Reading the interface of a minibinder, mutant by mutant

The surface this binder covers is a stretch of helices and loops, with exposed hydrophobic side chains and a charged rim. It belongs to a polymerase nucleotidyl transferase domain-containing protein from Planctomycetota, and an 84-residue minibinder lays a five-stranded sheet against it.

Target sequence: MIPPFNDFGCLPPGVHPATLEEIDARFGHASEIRRVQMESIRWMAAGAERVVLNGSFVTDIMEPNDVDCVLLFRPGAREDRQAFRMLKDGLPFLGMAIVLQREFDLMVNQIFASDRHGTAKGMVEVIA

Starting binder: MSDEEVEKVLKLVEEEAKKNDHSFISDPNMYLFVVGNGVFAMLMRMEDRYAVMYTDEKGEVKLEEISKKQKEYMLKKLEELANQ

The two are predicted to dock like this:
Amino acid sequence: MIPPFNDFGCLPPGVHPATLEEIDARFGHASEIRRVQMESIRWMAAGAERVVLNGSFVTDIMEPNDVDCVLLFRPGAREDRQAFRMLKDGLPFLGMAIVLQREFDLMVNQIFASDRHGTAKGMVEVIA
Amino acid sequence: MSDEEVEKVLKLVEEEAKKNDHSFISDPNMYLFVVGNGVFAMLMRMEDRYAVMYTDEKGEVKLEEISKKQKEYMLKKLEELANQ
Repeated sequence: MIPPFNDFGCLPPGVHPATLEEIDARFGHASEIRRVQMESIRWMAAGAERVVLNGSFVTDIMEPNDVDCVLLFRPGAREDRQAFRMLKDGLPFLGMAIVLQREFDLMVNQIFASDRHGTAKGMVEVIA
Repeated sequence: MSDEEVEKVLKLVEEEAKKNDHSFISDPNMYLFVVGNGVFAMLMRMEDRYAVMYTDEKGEVKLEEISKKQKEYMLKKLEELANQ
């Protein structure tokens, strides 16, 4: 389901759907850091509406610095007015963008559109 | 996670929230409280299990499983901070 890496150790462009089992098998146990990161992904996937994984976790790097991802909270989630402004650029030391529905589609489309400029990596969306 | 560690997480978040803007996003399975400097606590539910992902005193992100009572206590405290 998850395609092979290209010559640069990255997924081909696009958002590739995969189950947690497929993600774990491919990315979740090559190192202790990746096992910890995989546990974080399982918790986030249980709570969030959608999770898209990006960055070094979905590459062949042995020890990624963080789990870059985009989380979509469920429809009807309650937020205060400034949550979007504070979160749109991600949490500084988590490497995570947490968004509501409108910004989620935009974030994913921007990443996909940048693939035409030689981006070496795709993304993975967690599915059931 | 010990009750002492729970209090340390909440103390850091409260102290930073007093000095900075803060915000929240909430639904039944996830509660995120975030401070403008990036300090955060995120409560998560997986069936009957609960966890918190949080910034520790060294600025590192941690994930710890917590009891239901601890989750309810932390949620109450974070909601109080959000409503200040």

All structures and effects here come from a prediction model, not from measurement, and real binding may differ. Each mutant is built on the incumbent, the best design so far, and compared with it. Mutations always refer to the binder.

What does Arg45Ile do in the third strand? Result: the predicted effect is strongly negative. Arginine only grazes the target's Trp43, Ala46 and Gly47, and isoleucine still grazes the first two. Farther away, binder Phe24 loses its packing on target Arg78, Glu79 and Asp80. The small local change does not explain so large a drop.

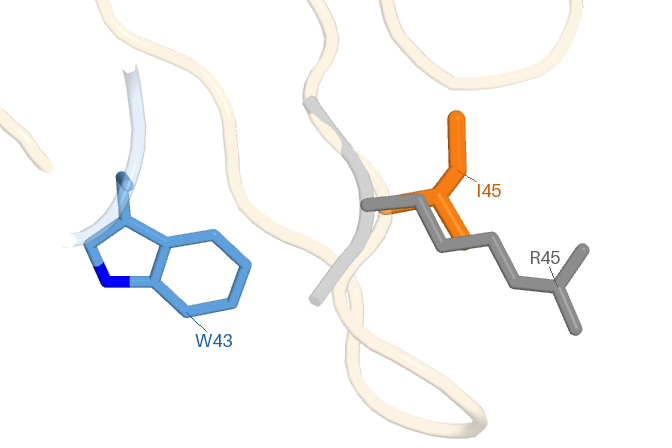
Arg45Ile beside target Trp43, with the old side chain in gray, the new one in orange and target residues in blue. Dashes in these pictures mark polar contacts in a single prediction; the discussion ignores those that don't recur across predictions.

How do Arg49Lys and Ala51Arg in the fourth strand fare together with Val61Ile in the fifth? Result: the mutant ranks far worse, and the model cannot place it reliably. In the incumbent, Arg49 and Ala51 rest on target Trp43, and Val61 on target Phe93 and Leu94. A long arginine may not fit where alanine sat, but no mutation is isolated here.

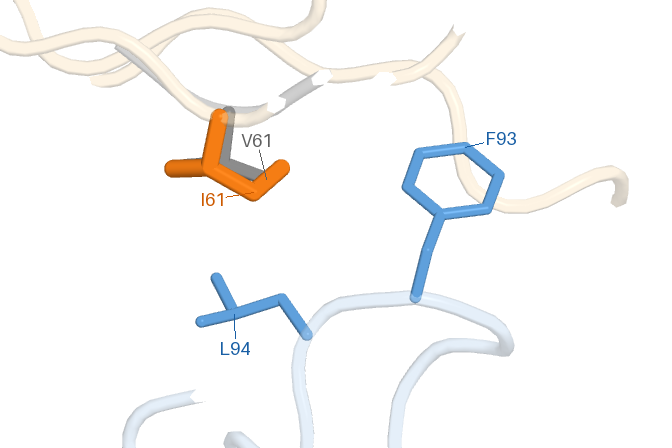
Val61Ile with target Phe93 and Leu94.

What about Leu63Gln in the fifth strand? Result: the ranking is essentially unchanged, and the incumbent stays. Leucine lies against the target's Glu39, Ser40 and Trp43. Glutamine gives up Glu39, keeps the others and forms a hydrogen bond to Ser40, while a few contacts shift elsewhere. This position seems able to accept a polar group that finds a partner.

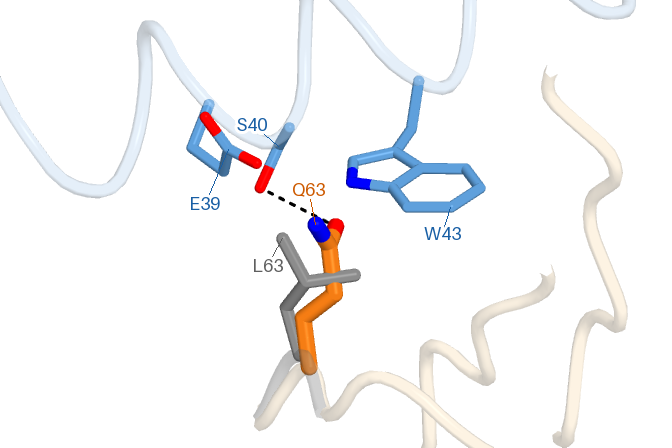
Leu63Gln with target Glu39, Ser40 and Trp43.

Where does Met46Ile, in the third strand, leave the design? Result: it is expected to be a much weaker binder. Methionine spans target Arg42, Trp43 and Ala46, whereas isoleucine misses Arg42. Binder Ser23 also loses its hydrogen bond to target Asp80. The reach of a long, flexible side chain probably suits this helix face.

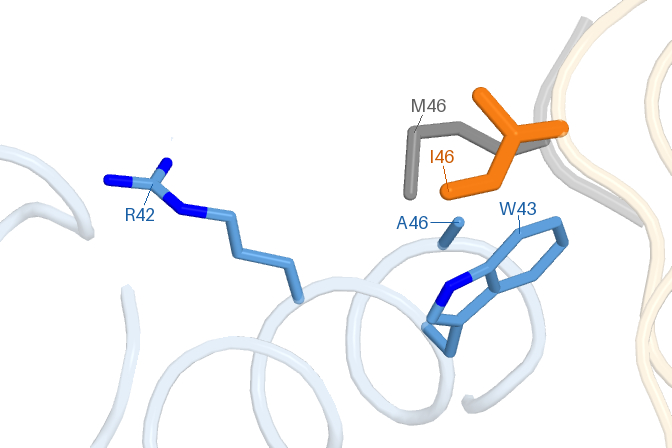
Met46Ile with target Arg42, Trp43 and Ala46.

What follows from Phe24Val and Asp27Ser in the first strand, plus Met46Ala? Result: the calculation strongly disfavors the mutant and gives no dependable complex. All three side chains shrink. Phe24 had covered the target loop from Arg78 to Asp80, Asp27 had touched target Ala77, and Met46 had lain along the helix. Lost surface is a plausible cause, though the blame cannot be divided.

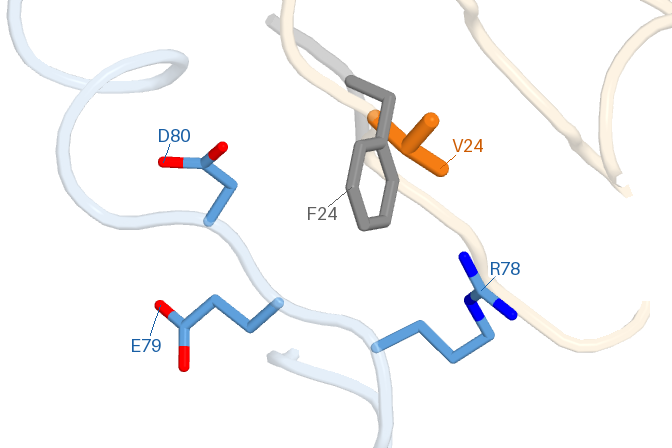
Phe24Val with target Arg78, Glu79 and Asp80.

How does the model judge Phe40Arg and Arg45Tyr in the third strand, with Glu79Asp in the binder's second helix? Result: binding is predicted to be far less likely, and the pose is uncertain. Of the original residues, only Phe40 makes a firm contact, with target Leu91. A charge beside that leucine may be costly, although replacing Arg45 has already hurt on its own.

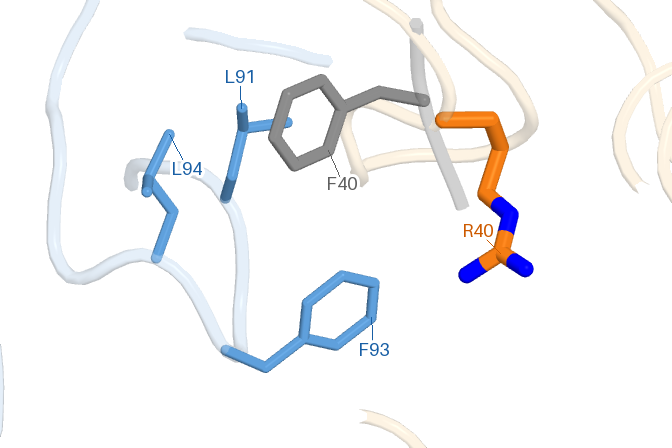
Phe40Arg, overlaid on the earlier design's pose, with target Leu91, Phe93 and Leu94.

And Ser26Met, in the first strand? Result: it ranks much worse. The backbone hydrogen bond to target Arg78 survives, and methionine adds packing on that residue. However, binder His22 loses its backbone bond to target Gln82, Asp27 leaves target Ala77, and Glu65 leaves target Trp43. The extra bulk may shift the way the whole sheet sits.

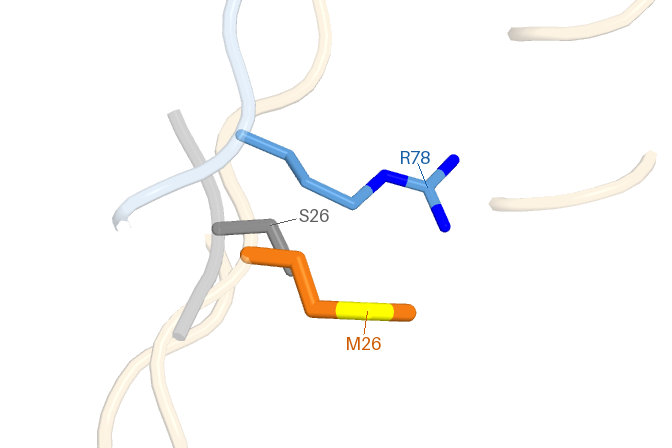
Ser26Met with target Arg78.

What comes of combining Asp21Glu in a loop, Phe24Trp in the first strand and Val39Lys in the third? Result: the calculation favors this mutant, which becomes the incumbent with all three mutations. Aspartate barely reached the target, but the longer Glu21 forms a salt bridge with target Arg85 and leans on Met86. Trp24 keeps the packing along target Arg78 to Asp80 and gains a backbone-to-backbone hydrogen bond with Asp80. Position 39 has no lasting contact before or after. The new interactions could explain the gain, but no single mutation can claim it.

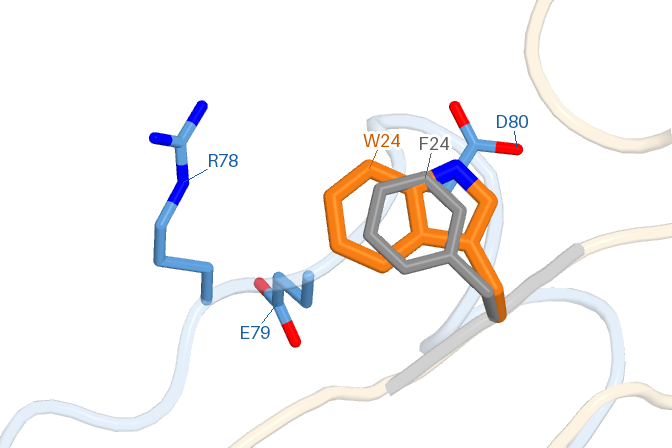
Phe24Trp with target Arg78, Glu79 and Asp80.

How do Trp24Lys, Leu32Ile in the second strand and Ala51Tyr perform? Result: the predicted effect is sharply negative, with no trustworthy placement. The mutant removes the ring lying on the target's Arg78 loop, reshapes the side chain that meets target Leu87 and Ile98, and adds bulk beside target Trp43. Any of these could be responsible.

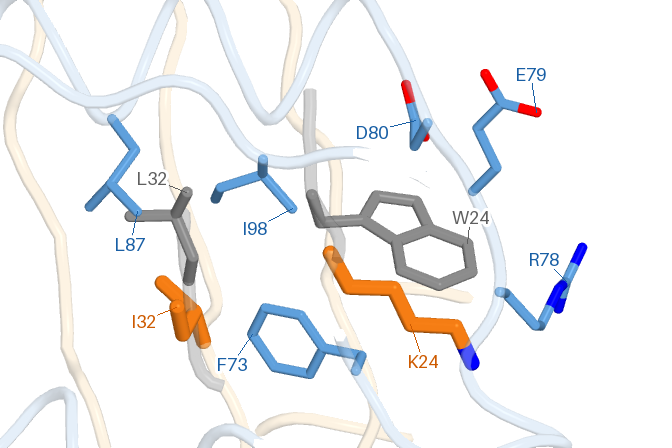
Trp24Lys and Leu32Ile with target Phe73, Arg78, Glu79, Asp80, Leu87 and Ile98.

What does Asn29Leu do in the loop after the first strand? Result: the mutant is expected to be a stronger binder, and it takes over as the incumbent. Asparagine touches target Gly47, while leucine also reaches Arg74, whose long hydrocarbon stem can suit a nonpolar neighbor. Binder Ile25 gains target Ala97, and Val34 gains target Leu91, suggesting a snugger fit beyond the loop.

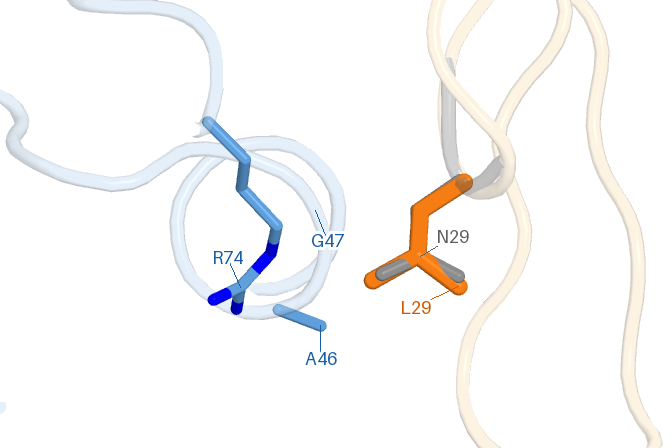
Asn29Leu with target Ala46, Gly47 and Arg74.

How does Arg49Tyr fare by itself? Result: by the model it is far less likely to bind, and no convincing pose emerges. The incumbent's arginine lies against target Trp43. Arginine can stack its flat, charged tip on a tryptophan ring, and a stiffer, neutral tyrosine may be a poor substitute here.

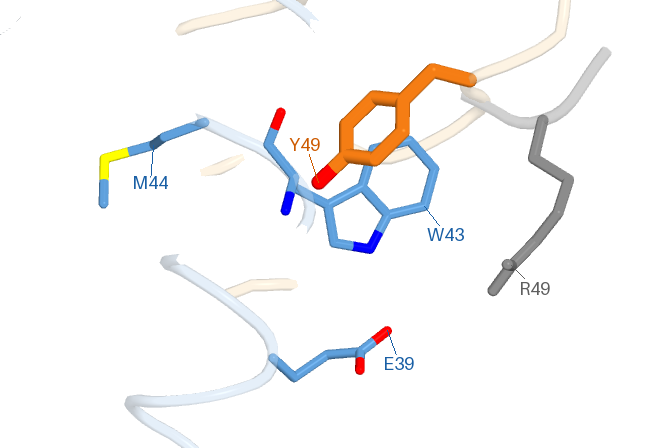
Arg49Tyr, overlaid on the earlier design's pose, with target Glu39, Trp43 and Met44.

What if Arg49Tyr comes with Asp27Asn and Leu63Arg? Result: this mutant also ranks far worse and cannot be placed with confidence. In the incumbent, Asp27 touches target Phe73 and Ala77 and forms a hydrogen bond to the backbone of Arg74, while Leu63 sits by target Trp43. Since Arg49Tyr is damaging alone, we learn little about its companions beyond their failure to rescue it.

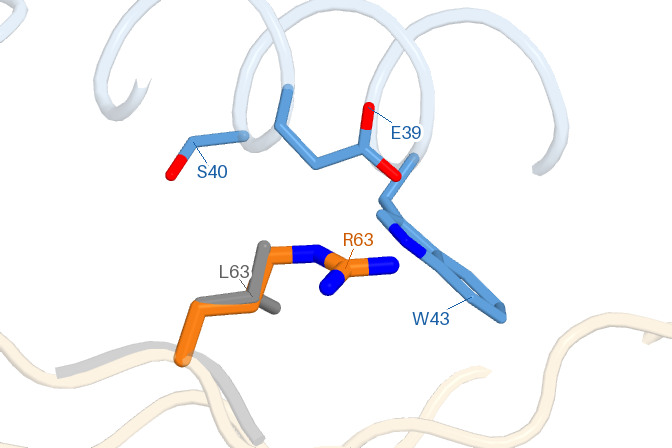
Leu63Arg, overlaid on the earlier design's pose, with target Glu39, Ser40 and Trp43.

What is the effect of Gly36Trp, in the loop after the second strand? Result: it is heavily disfavored by the calculation. Glycine only brushes target Met86, and tryptophan settles against both Met86 and Gln82. Yet binder Glu21 loses Met86, and Ile25 loses target Ala97 and Val99. The ring may displace existing packing, or the turn may need glycine's flexibility.

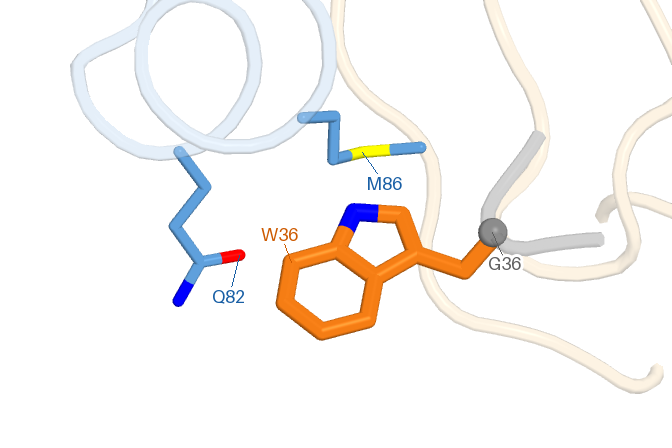
Gly36Trp with target Gln82 and Met86.

How about Glu65Leu in the fifth strand? Result: the model expects a far weaker binder and finds no reliable pose. The original glutamate rests on target Trp43. Leucine might seem a natural partner for that ring, so this contact does not explain the outcome. The glutamate's charge may matter at the edge of the sheet.

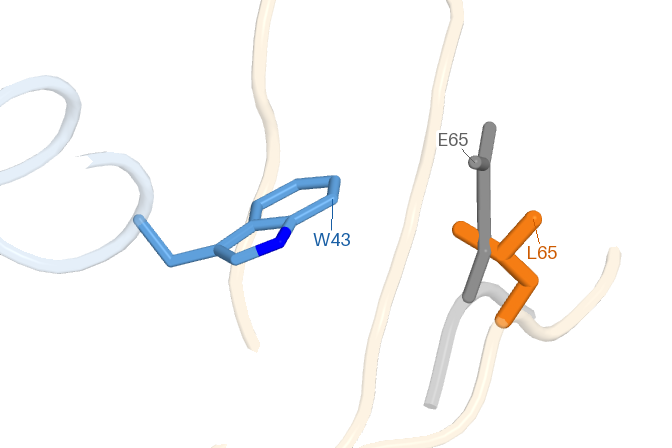
Glu65Leu with target Trp43.

What do three valines, Glu21Val, Gly38Val and Leu63Val, bring? Result: the predicted effect is strongly negative, and the binder's position is unresolved. Valine cannot make Glu21's salt bridge to target Arg85. It also adds bulk at the third strand's Gly38, close to target Leu91 and Pro92, and shortens the side chain facing target Ser40 and Trp43. These effects cannot be separated.

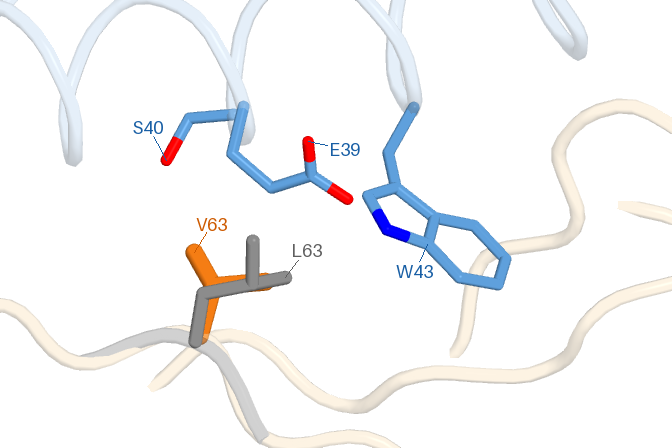
Leu63Val, overlaid on the earlier design's pose, with target Glu39, Ser40 and Trp43.

Where does Asp27Leu land? Result: it ranks far below the incumbent. Leucine keeps target Phe73 but loses Ala77 and the hydrogen bond to the Arg74 backbone, which a hydrocarbon side chain cannot make. Binder Glu21 loses its salt bridge too, and Ser23 and Ile25 shed some packing. Aspartate probably helps anchor this end of the strand.

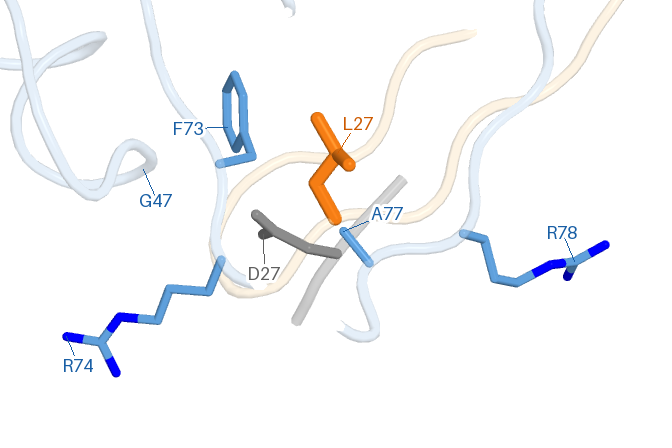
Asp27Leu with target Gly47, Phe73, Arg74, Ala77 and Arg78.

What happens with Leu32Asn, Tyr50Leu and Ala51Gly together? Result: the mutant is much less likely to bind, by the model, which offers no credible complex. A polar group replaces the leucine facing target Leu87, and Ala51 loses the methyl group beside target Trp43. Tyr50, also in the fourth strand, hardly meets the target. Poorer packing or a less stable sheet could each contribute.

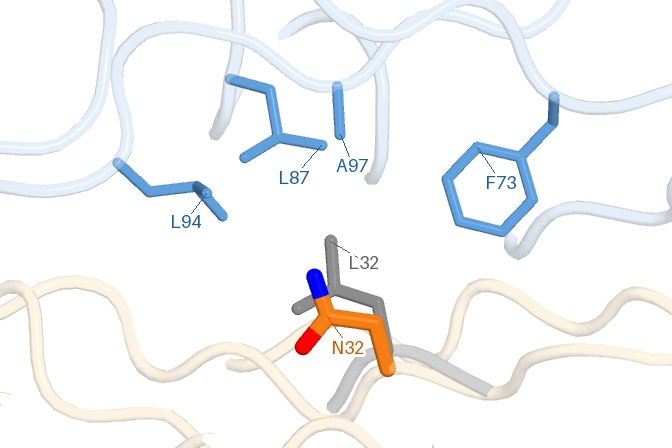
Leu32Asn, overlaid on the earlier design's pose, with target Phe73, Leu87, Leu94 and Ala97.

How does Met53Trp, in the fourth strand, compare? Result: the calculation disfavors it by a wide margin. Methionine contacts target Ser40 and Met44, and tryptophan trades Ser40 for Met96. New salt bridges join binder Asp27 to target Arg74 and binder Arg49 to target Glu39. However, Ile25, Val61 and Leu63 lose target Ala97, Phe93 and Glu39, respectively. The large ring may unsettle the sheet more than the new contacts can repay.

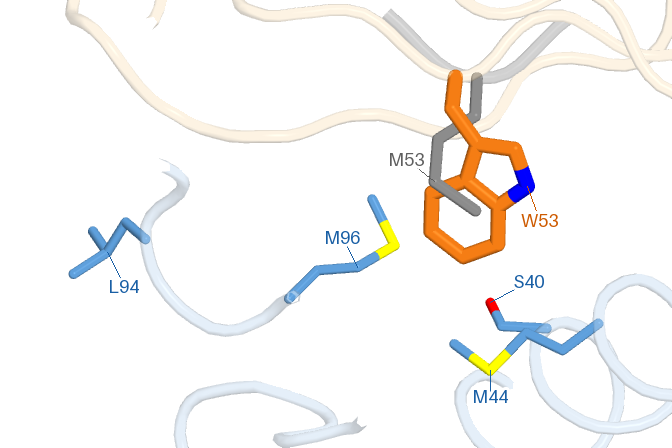
Met53Trp with target Ser40, Met44, Leu94 and Met96.

The best design overall carries Asp21Glu, Phe24Trp, Asn29Leu and Val39Lys. It ranks better than the start, and its interface is predicted with confidence.

Final binder: MSDEEVEKVLKLVEEEAKKNEHSWISDPLMYLFVVGNGKFAMLMRMEDRYAVMYTDEKGEVKLEEISKKQKEYMLKKLEELANQ

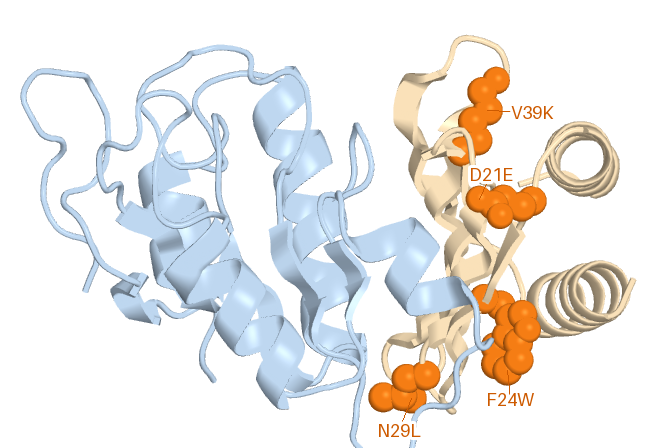
The whole final complex, with the target in pale blue, the binder in pale orange and side chains that differ from the start as orange spheres.

What does this target want from a binder? Along its charged rim, the predictions favor a first strand that bonds to the backbone of target Arg78 and Asp80. That means an aromatic ring at binder position 24, small serines at 23 and 26, and aspartate at 27. Leucine is favored at 29, near target Arg74. Glu21, reaching target Arg85, belongs to a favored combination but is untested alone.

The modelled hydrophobic contact comes from binder Ile25, Met30, Leu32, Val34, Phe40, Met42 and Val61, over target Phe73, Leu87, Leu91, Phe93 and Leu94. Around the target helix bearing Trp43, the predictions favor keeping the binder's flexible Met46 and Met53 and its charged Arg45, Arg49 and Glu65. Met44 and the small Ala51 also meet Trp43, and position 63 accepts leucine or glutamine.

The calculations argue against added bulk at binder positions 26, 36 and 53, and against nonpolar replacements at 27, 45 and 65. A new contact appears most useful when the rest of the sheet keeps its hold on the target.